Scientist: Which surface does this minibinder cover on its target, a Streptomyces SDR family NAD(P)-dependent oxidoreductase?

The target sequence is: MRGVLCGRPVVVADWDTVYELNLRYVARAVRRVLRLFLEQGTGGNIVGIGSVTGFMAAPMQAGYGAAKAGLHSLARTVAAEYAADGIRMNVVAGGAISTAVNAGPSDAWVPEIPAGRYGTSEEMAAAAVYLASDESRYVTGQQIVLDGGV

The 70-residue starting binder is: MAALMPIPNGSSDSEVLEEFIKLLQKVVKKASKEEGESPSEIASELLGSKSPEAMEILEKALEEFKKLNQ

Predicted starting complex, target first:
């Protein structure tokens, strides 16, 4: 029934591929890092780059959003399970962010943003720096949302 | 777009870039030995997704830590 469902991204998506490309490698990477931190016995800190699509509806982005929900869930669980080992994990969750690689900002979404502009990759980086530093040493299992008030 | 920044505890802001690179090298070496996969494949998975946007954010975060050394 390809013709009846054509143009319905969730229905026609290749979910096996979406999982492989968007979540599986994150889980593997986190596991590898955790094994090293535990072997060294020094604790550690993990900052993930996430998205509001992990907890807000994003038409046409079901696979991406599902993967980000997985990242956010993984971060909470890692934080809870490994806090006693001195290991933290947090996420920077971006909304509409203008980056060099997305071919410049589109103004189409700006009316929906209370701050009246897209965020920047520098603003996302600043949040990541805070979460990576000792200044955030009591923060774990959390996300910092940068969406301009959406 | 999941770029991960594994940072050792107690890293000063001024040393984060150097420590991040050292940590990545250790993770790649250890995992390559244990799993039998190429170091290149493991590094690709660690440094991120197929999301150039996340990589841009990570690169700028590392640059900002370097400036704090100044």
């Amino acid at each position: 029934m390809r013709g009846v469902l054509c143009g319905r991204p969730v229905v026609v998506a290749d979910w096996d591929t979406v999982y492989e490309l968007n979540l599986r490698y994150v889980a593997r990477a986190v596991r590898r890092v955790l094994r090293l931190f535990l072997e060294q016995g020094t604790g550690g800190n993990i900052v993930g780059i996430g998205s509001v699509t992990g907890f807000m509806a994003a038409p046409m982005q079901a696979g991406y959003g599902a993967a980000k929900a997985g990242l956010h869930s993984l971060a909470r669980t890692v934080a809870a399970e490994y806090a006693a080992d001195g290991i933290r994990m947090n996420v920077v969750a971006g909304g509409a962010i203008s980056t060099a690689v997305n071919a410049g900002p589109s103004d189409a979404w700006v009316p929906e943003i209370p701050a009246g502009r897209y965020g920047t990759s520098e603003e996302m980086a600043a949040a990541a720096v805070y979460l990576a530093s000792d200044e955030s040493r009591y923060v774990t299992g959390q996300q910092i949302v940068l969406d301009g008030g959406v | 777009m999941a770029a991960l920044m594994p940072i050792p505890n107690g890293s000063s802001d001024s040393e984060v870039l150097e420590e991040f690179i050292k940590l990545l090298q250790k993770v790649v070496k250890k995992a390559s030995k244990e799993e039998g996969e190429s170091p290149s494949e493991i590094a690709s998975e660690l440094l991120g997704s197929k999301s150039p946007e996340a990589m841009e954010i990570l690169e700028k975060a590392l640059e900002e830590f370097k400036k704090l050394n100044q």

Colleague: It covers a largely nonpolar stretch of strand and helices, bordered by charged residues. The binder pairs a short strand with the target's strand and lays three helices on the surroundings. All structures and binding changes here are computed, not measured, and reflect how a prediction rates each variant's interface. Each round mutates the baseline, the best design so far.

Scientist: What happens when the binder takes alanine 3 to asparagine, asparagine 9 to proline and proline 52 to aspartate?

Colleague: It is a poorer predicted binder. Originally, Ala3 pairs with the backbone of target Ile49, Asn9 hydrogen-bonds to the backbones of target Thr42 and Gly86, and Pro52 touches target Val101. Proline cannot donate hydrogen bonds, which may matter, but the variant has no reliable placement and the mutations cannot be separated.

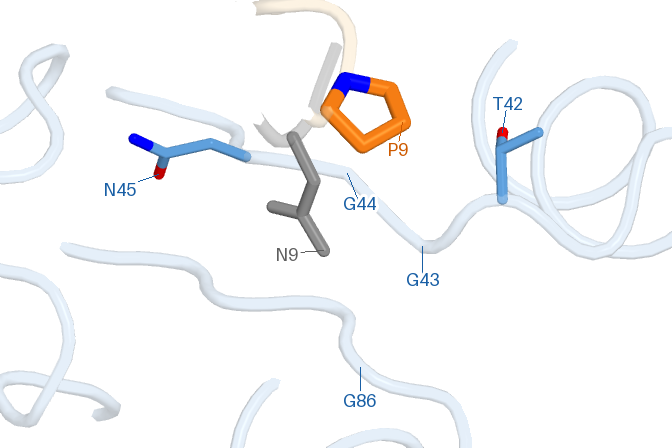
Asparagine 9 to proline, with the old side chain gray, the new one orange, and target residues including Thr42 and Gly86 blue. The close-ups each come from a single predicted structure, whose polar contacts are dashed; the description keeps to bonds found in a majority of the models.

Scientist: And glutamate 37 to leucine, glutamate 45 to glutamine and alanine 61 to glycine?

Colleague: Predicted affinity decreases. Both binder glutamates form salt bridges with target Arg28 and Arg32, while Ala61 rests against target Ala125. The new arrangement is uncertain; lost charge or a helix loosened by glycine could each contribute.

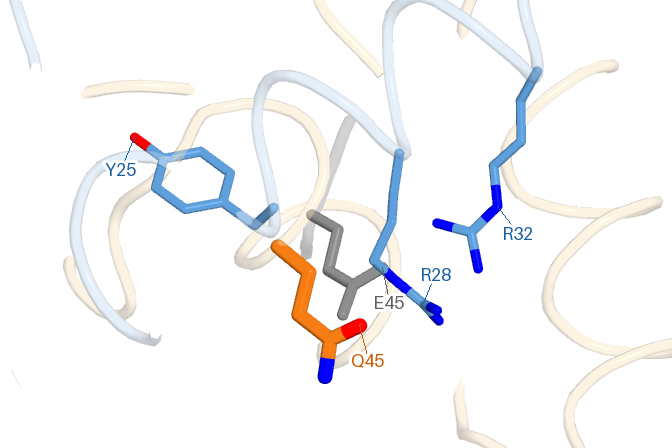
Glutamate 45 to glutamine, overlaid on the baseline pose beside target Tyr25, Arg28 and Arg32.

Scientist: What about methionine 5 to tryptophan, isoleucine 7 to valine and glutamate 37 to lysine?

Colleague: The predicted effect is negative, with no dependable pose. In the baseline, binder residues 5 and 7 pair with the backbones of target Val47 and Asn45. Altered strand side chains might disturb that pairing, and Lys37 might repel the target's arginines.

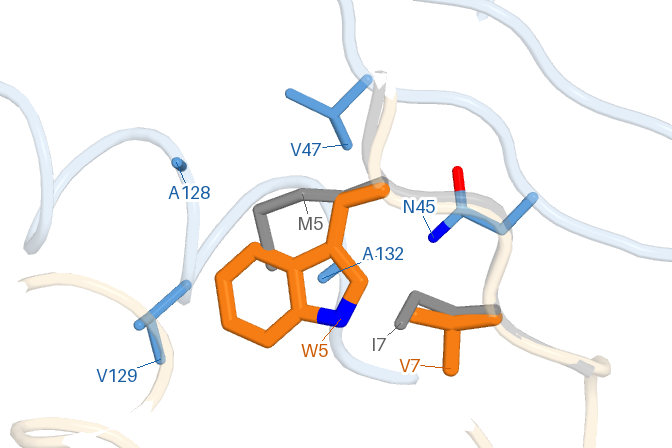
Methionine 5 to tryptophan and isoleucine 7 to valine, near target Asn45, Val47 and Ala132.

Scientist: Methionine 5 to leucine, alone?

Colleague: It is predicted to be harmless, but is not kept. Leucine preserves the backbone hydrogen bond to target Val47, as a similarly sized nonpolar residue might. Elsewhere, binder Lys50 picks up target Tyr25.

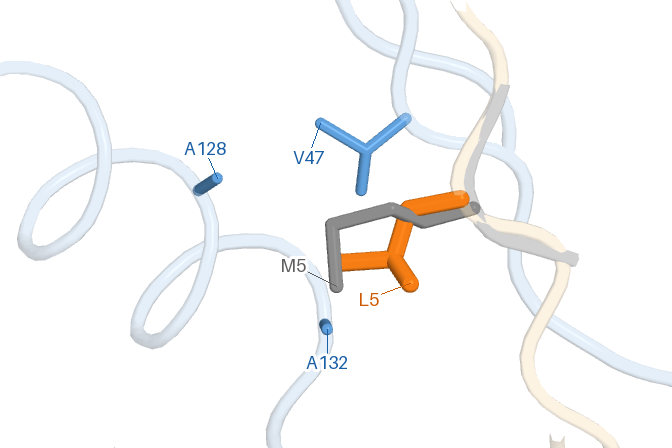
Methionine 5 to leucine, with target Val47, Ala128 and Ala132.

Scientist: In the binder's second helix, how does isoleucine 42 to lysine fare?

Colleague: The modelled interface deteriorates. Ile42 lies against target Arg32, so lysine would bring like charges together. Repulsion is only an inference, since the variant cannot be placed confidently.

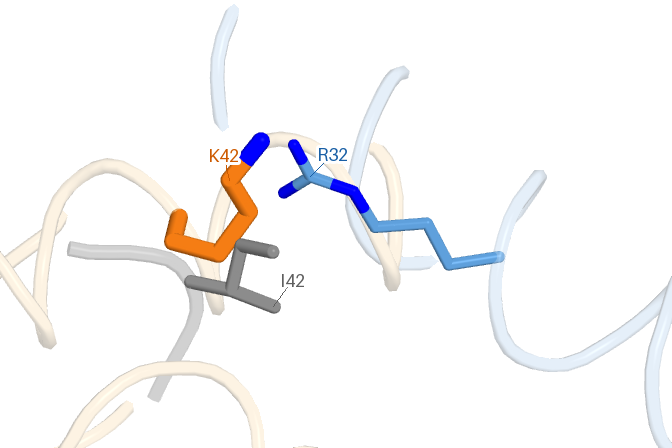
Isoleucine 42 to lysine, overlaid on the baseline pose beside target Arg32.

Scientist: And glutamate 35 to leucine, in the first helix?

Colleague: That is predicted to be harmful. Binder Glu35 forms a salt bridge with target Arg32, which leucine cannot make. Although the new pose is unclear, this single mutation suggests the charge matters.

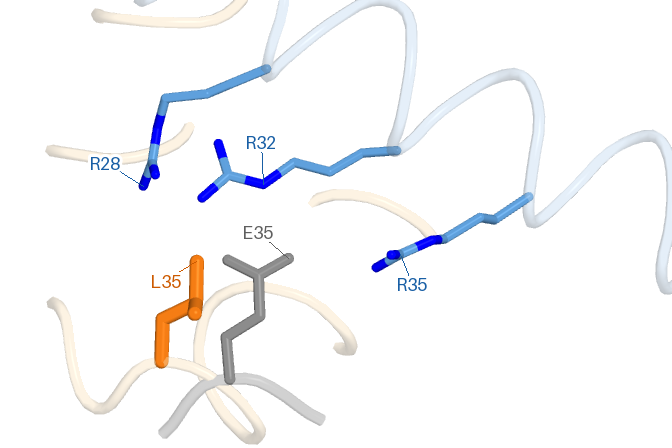
Glutamate 35 to leucine, superimposed on the baseline pose near target Arg28, Arg32 and Arg35.

Scientist: Next come methionine 1 to phenylalanine, isoleucine 7 to alanine and glutamate 37 to tryptophan.

Colleague: Predicted affinity decreases, and no trustworthy pose emerges. In the baseline, binder Met1 touches target Tyr64 and Lys68. Alanine favors strands less than isoleucine, and tryptophan cannot replace Glu37's salt bridges, but no one mutation can be blamed.

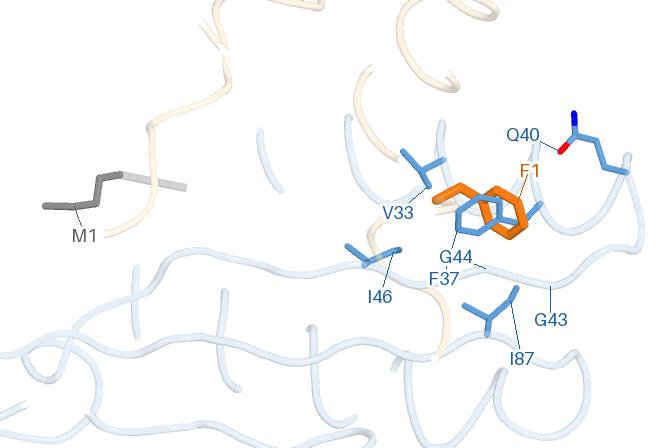
Methionine 1 to phenylalanine, overlaid on the baseline pose, with target residues including Val33, Phe37 and Ile46.

Scientist: What does alanine 54 to tyrosine do in the third helix?

Colleague: Predicted affinity is about unchanged, so alanine stays. Either side chain contacts target Ile49, and binder Lys26 gains contact with target Leu36. The ring seems to fit without adding much.

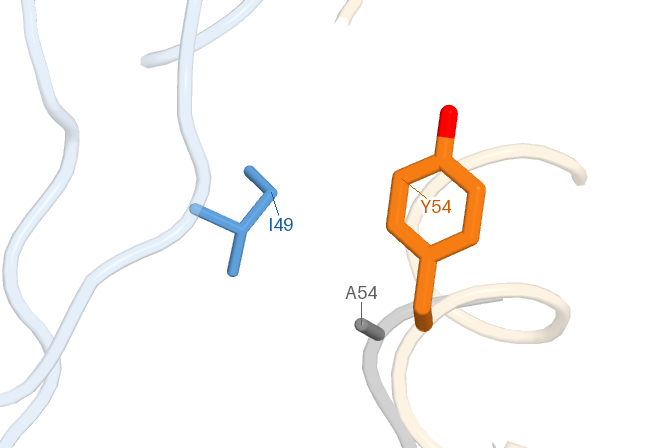
Alanine 54 to tyrosine, beside target Ile49.

Scientist: And next door, glutamate 53 to serine?

Colleague: This is a poorer predicted binder. Glu53 leans on Thr99 and Val101 in a target loop. Serine may be too short to reach them, though the variant's placement is too uncertain to tell.

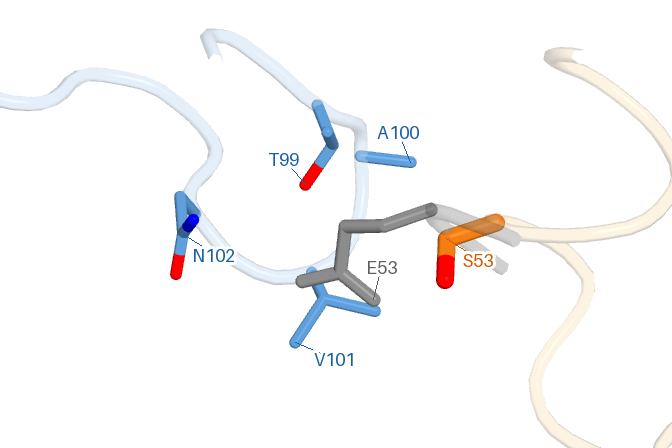
Glutamate 53 to serine, with the target loop from Thr99 to Asn102.

Scientist: Back in the binder's strand, proline 6 to glycine?

Colleague: The predicted effect is negative. Pro6 sits against target Val33, whereas the glycine variant finds no convincing pose. Glycine removes both nonpolar surface and backbone rigidity, and either loss could matter.

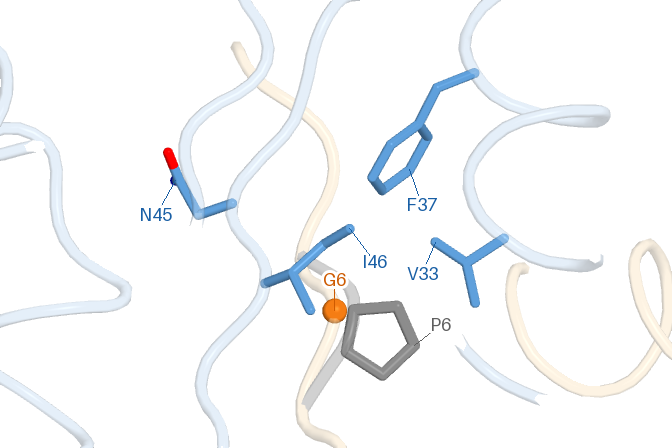
Proline 6 to glycine, near target Val33, Phe37, Asn45 and Ile46.

Scientist: What about methionine 5 to leucine, alanine 31 to serine and glutamate 64 to isoleucine together?

Colleague: The modelled interface improves, and all three enter the baseline. Binder Leu5 keeps its backbone bond to target Val47 and adds contact with Ala132. Ser31 touches target Arg32, as alanine did. Where Glu64 met target Val129, Ile64 also reaches Ala125 and Ala126, and binder Lys50 again gains target Tyr25. Isoleucine plausibly suits that nonpolar helix face, but although Leu5 alone was neutral, the credit belongs to the combination.

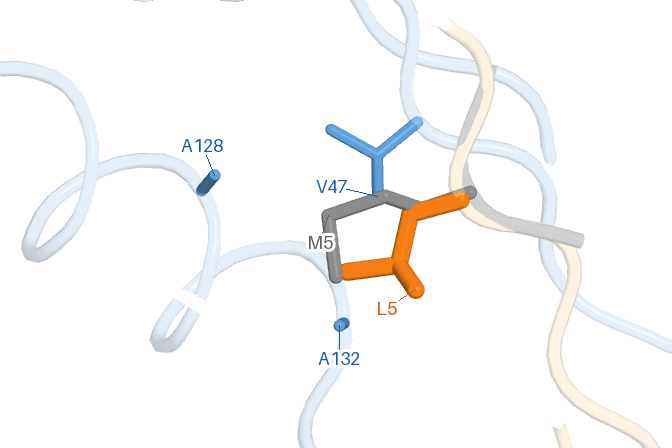
Methionine 5 to leucine, alongside target Val47, Ala128 and Ala132.

Scientist: From there, leucine 23 to threonine in the first helix?

Colleague: Predicted affinity increases greatly, making this the baseline. Binder Leu23 touched target Leu36 and Phe37; threonine retains only Phe37. Meanwhile, binder Pro6 gains target Phe37, and binder Lys30 regains target Leu36. A smaller side chain may let its neighbors settle closer, though the contacts hardly explain so large a gain.

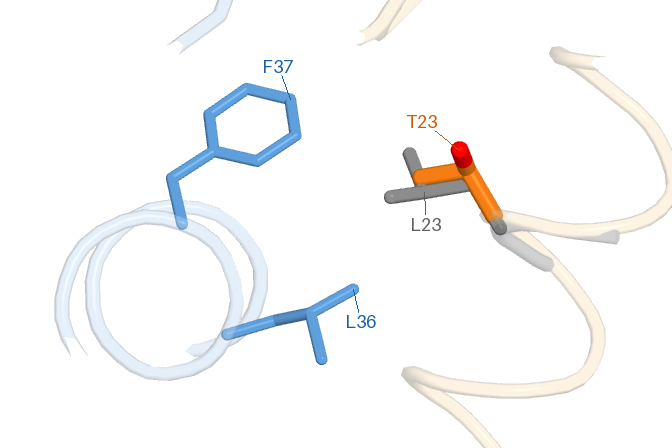
Leucine 23 to threonine, beside target Leu36 and Phe37.

Scientist: How about isoleucine 42 to tryptophan, glutamate 45 to tryptophan and glutamate 53 to methionine?

Colleague: The result is a far poorer predicted binder. Trp42 extends beyond target Arg32 to Arg28 and Ala29. Trp45 keeps target Tyr25 but loses the salt bridges to Arg28 and Arg32, while Met53 keeps target Thr99 and drops Asn102, which Glu53 touches in this baseline. Other contacts shift too: binder Thr23 leaves target Phe37, and binder Pro8 meets it. Added bulk apparently fails to make up for lost charge, though the individual effects are unknown.

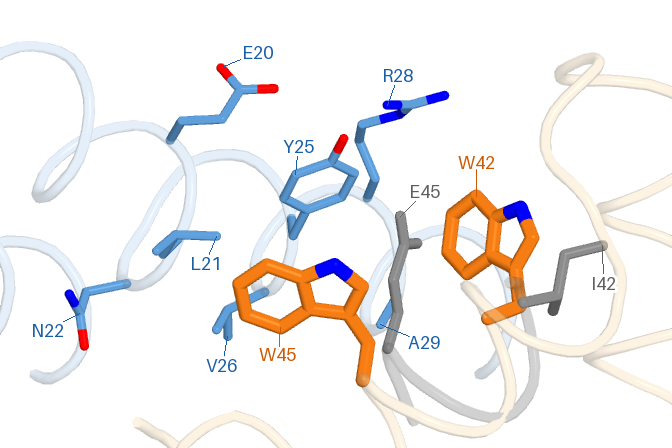
Glutamate 45 to tryptophan and isoleucine 42 to tryptophan, near target Tyr25, Arg28 and Ala29.

Scientist: And isoleucine 64 to leucine?

Colleague: The modelled interface deteriorates sharply. In the current baseline, Ile64 contacts target Ala125 and Val129; leucine keeps both and adds Ala126. Binder Ile57 loses target Ala125, while binder Lys50 gains target Leu21. Different branching might nudge the helix, but these small shifts leave the size of the drop unexplained.

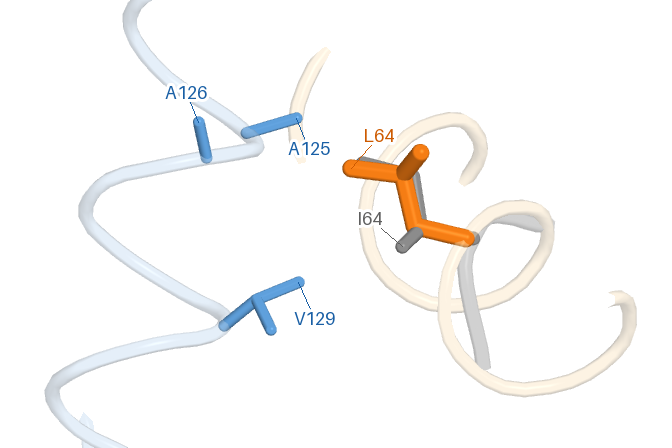
Isoleucine 64 to leucine, with target Ala125, Ala126 and Val129.

Scientist: Farther along that helix, leucine 68 to lysine?

Colleague: It is predicted to be helpful and joins the baseline. Leu68 had no consistent target contact, and lysine only grazes target Val129. Elsewhere, the backbone of binder Met1 gains hydrogen bonds to target Asn22 and Ser51, binder Leu58 meets target Ile49, and binder Lys50 leaves target Tyr25. Lysine may suit an exposed position, with an indirect benefit.

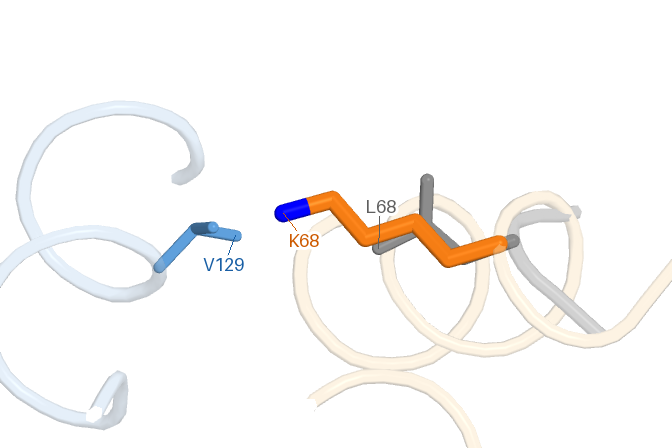
Leucine 68 to lysine, near target Val129.

Scientist: What does isoleucine 7 to valine do by itself?

Colleague: Predicted affinity decreases, so isoleucine stays. The backbone bond to target Asn45 survives, but binder Met1 loses its bond to target Ser51. The smaller side chain may change how the strand sits; its own contacts offer no explanation.

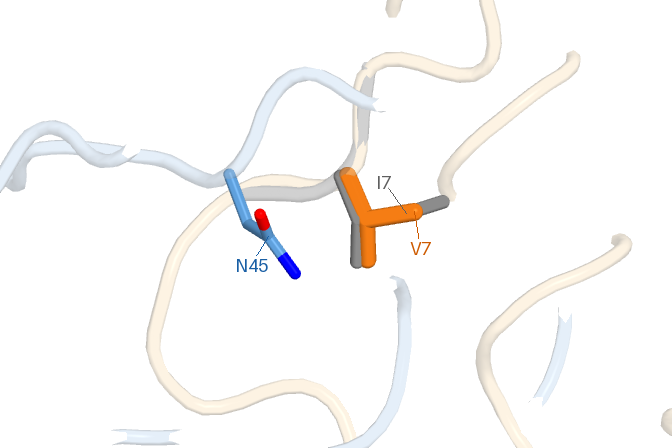
Isoleucine 7 to valine, beside target Asn45.

Scientist: Which design comes out best overall?

Colleague: The one carrying methionine 5 to leucine, leucine 23 to threonine, alanine 31 to serine, glutamate 64 to isoleucine and leucine 68 to lysine. It is a far better predicted binder than the start, with a confidently modelled interface.

Its sequence is: MAALLPIPNGSSDSEVLEEFIKTLQKVVKKSSKEEGESPSEIASELLGSKSPEAMEILEKALEIFKKKNQ

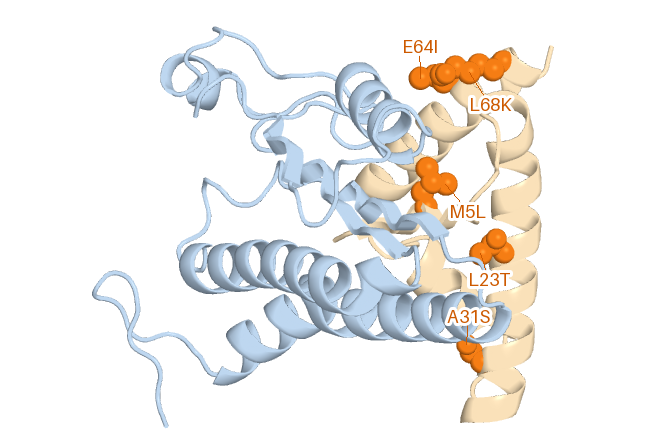
The whole final complex, with the target pale blue, the binder pale orange and the mutated side chains as orange spheres.

Scientist: So what does this target want from a binder?

Colleague: The predictions favor a strand whose residues 3, 5 and 7 pair with the backbones of target Ile49, Val47 and Asn45. Position 5 accepts methionine or leucine, position 7 prefers isoleucine to valine, and Pro6 fits against target Val33 and Phe37. Beside that phenylalanine, binder position 23 does much better with threonine than leucine.

They also favor acidic side chains facing target Arg28 and Arg32. The evidence is clearest for binder Glu35, since Glu37 and Glu45 change only in combinations. Along the third helix, binder Glu53 covers the target loop, while nonpolar Ile57, Ala61, Ile64 and Phe65 line the target helix around Ala125 and Val129. At the edge, position 68 favors lysine over leucine.

The predictions argue against lysine at binder position 42, glycine at 6, serine at 53, leucine at 64, and trading the acidic patch for bulky nonpolar groups. Extra contacts at a mutated position do not reliably bring higher predicted affinity.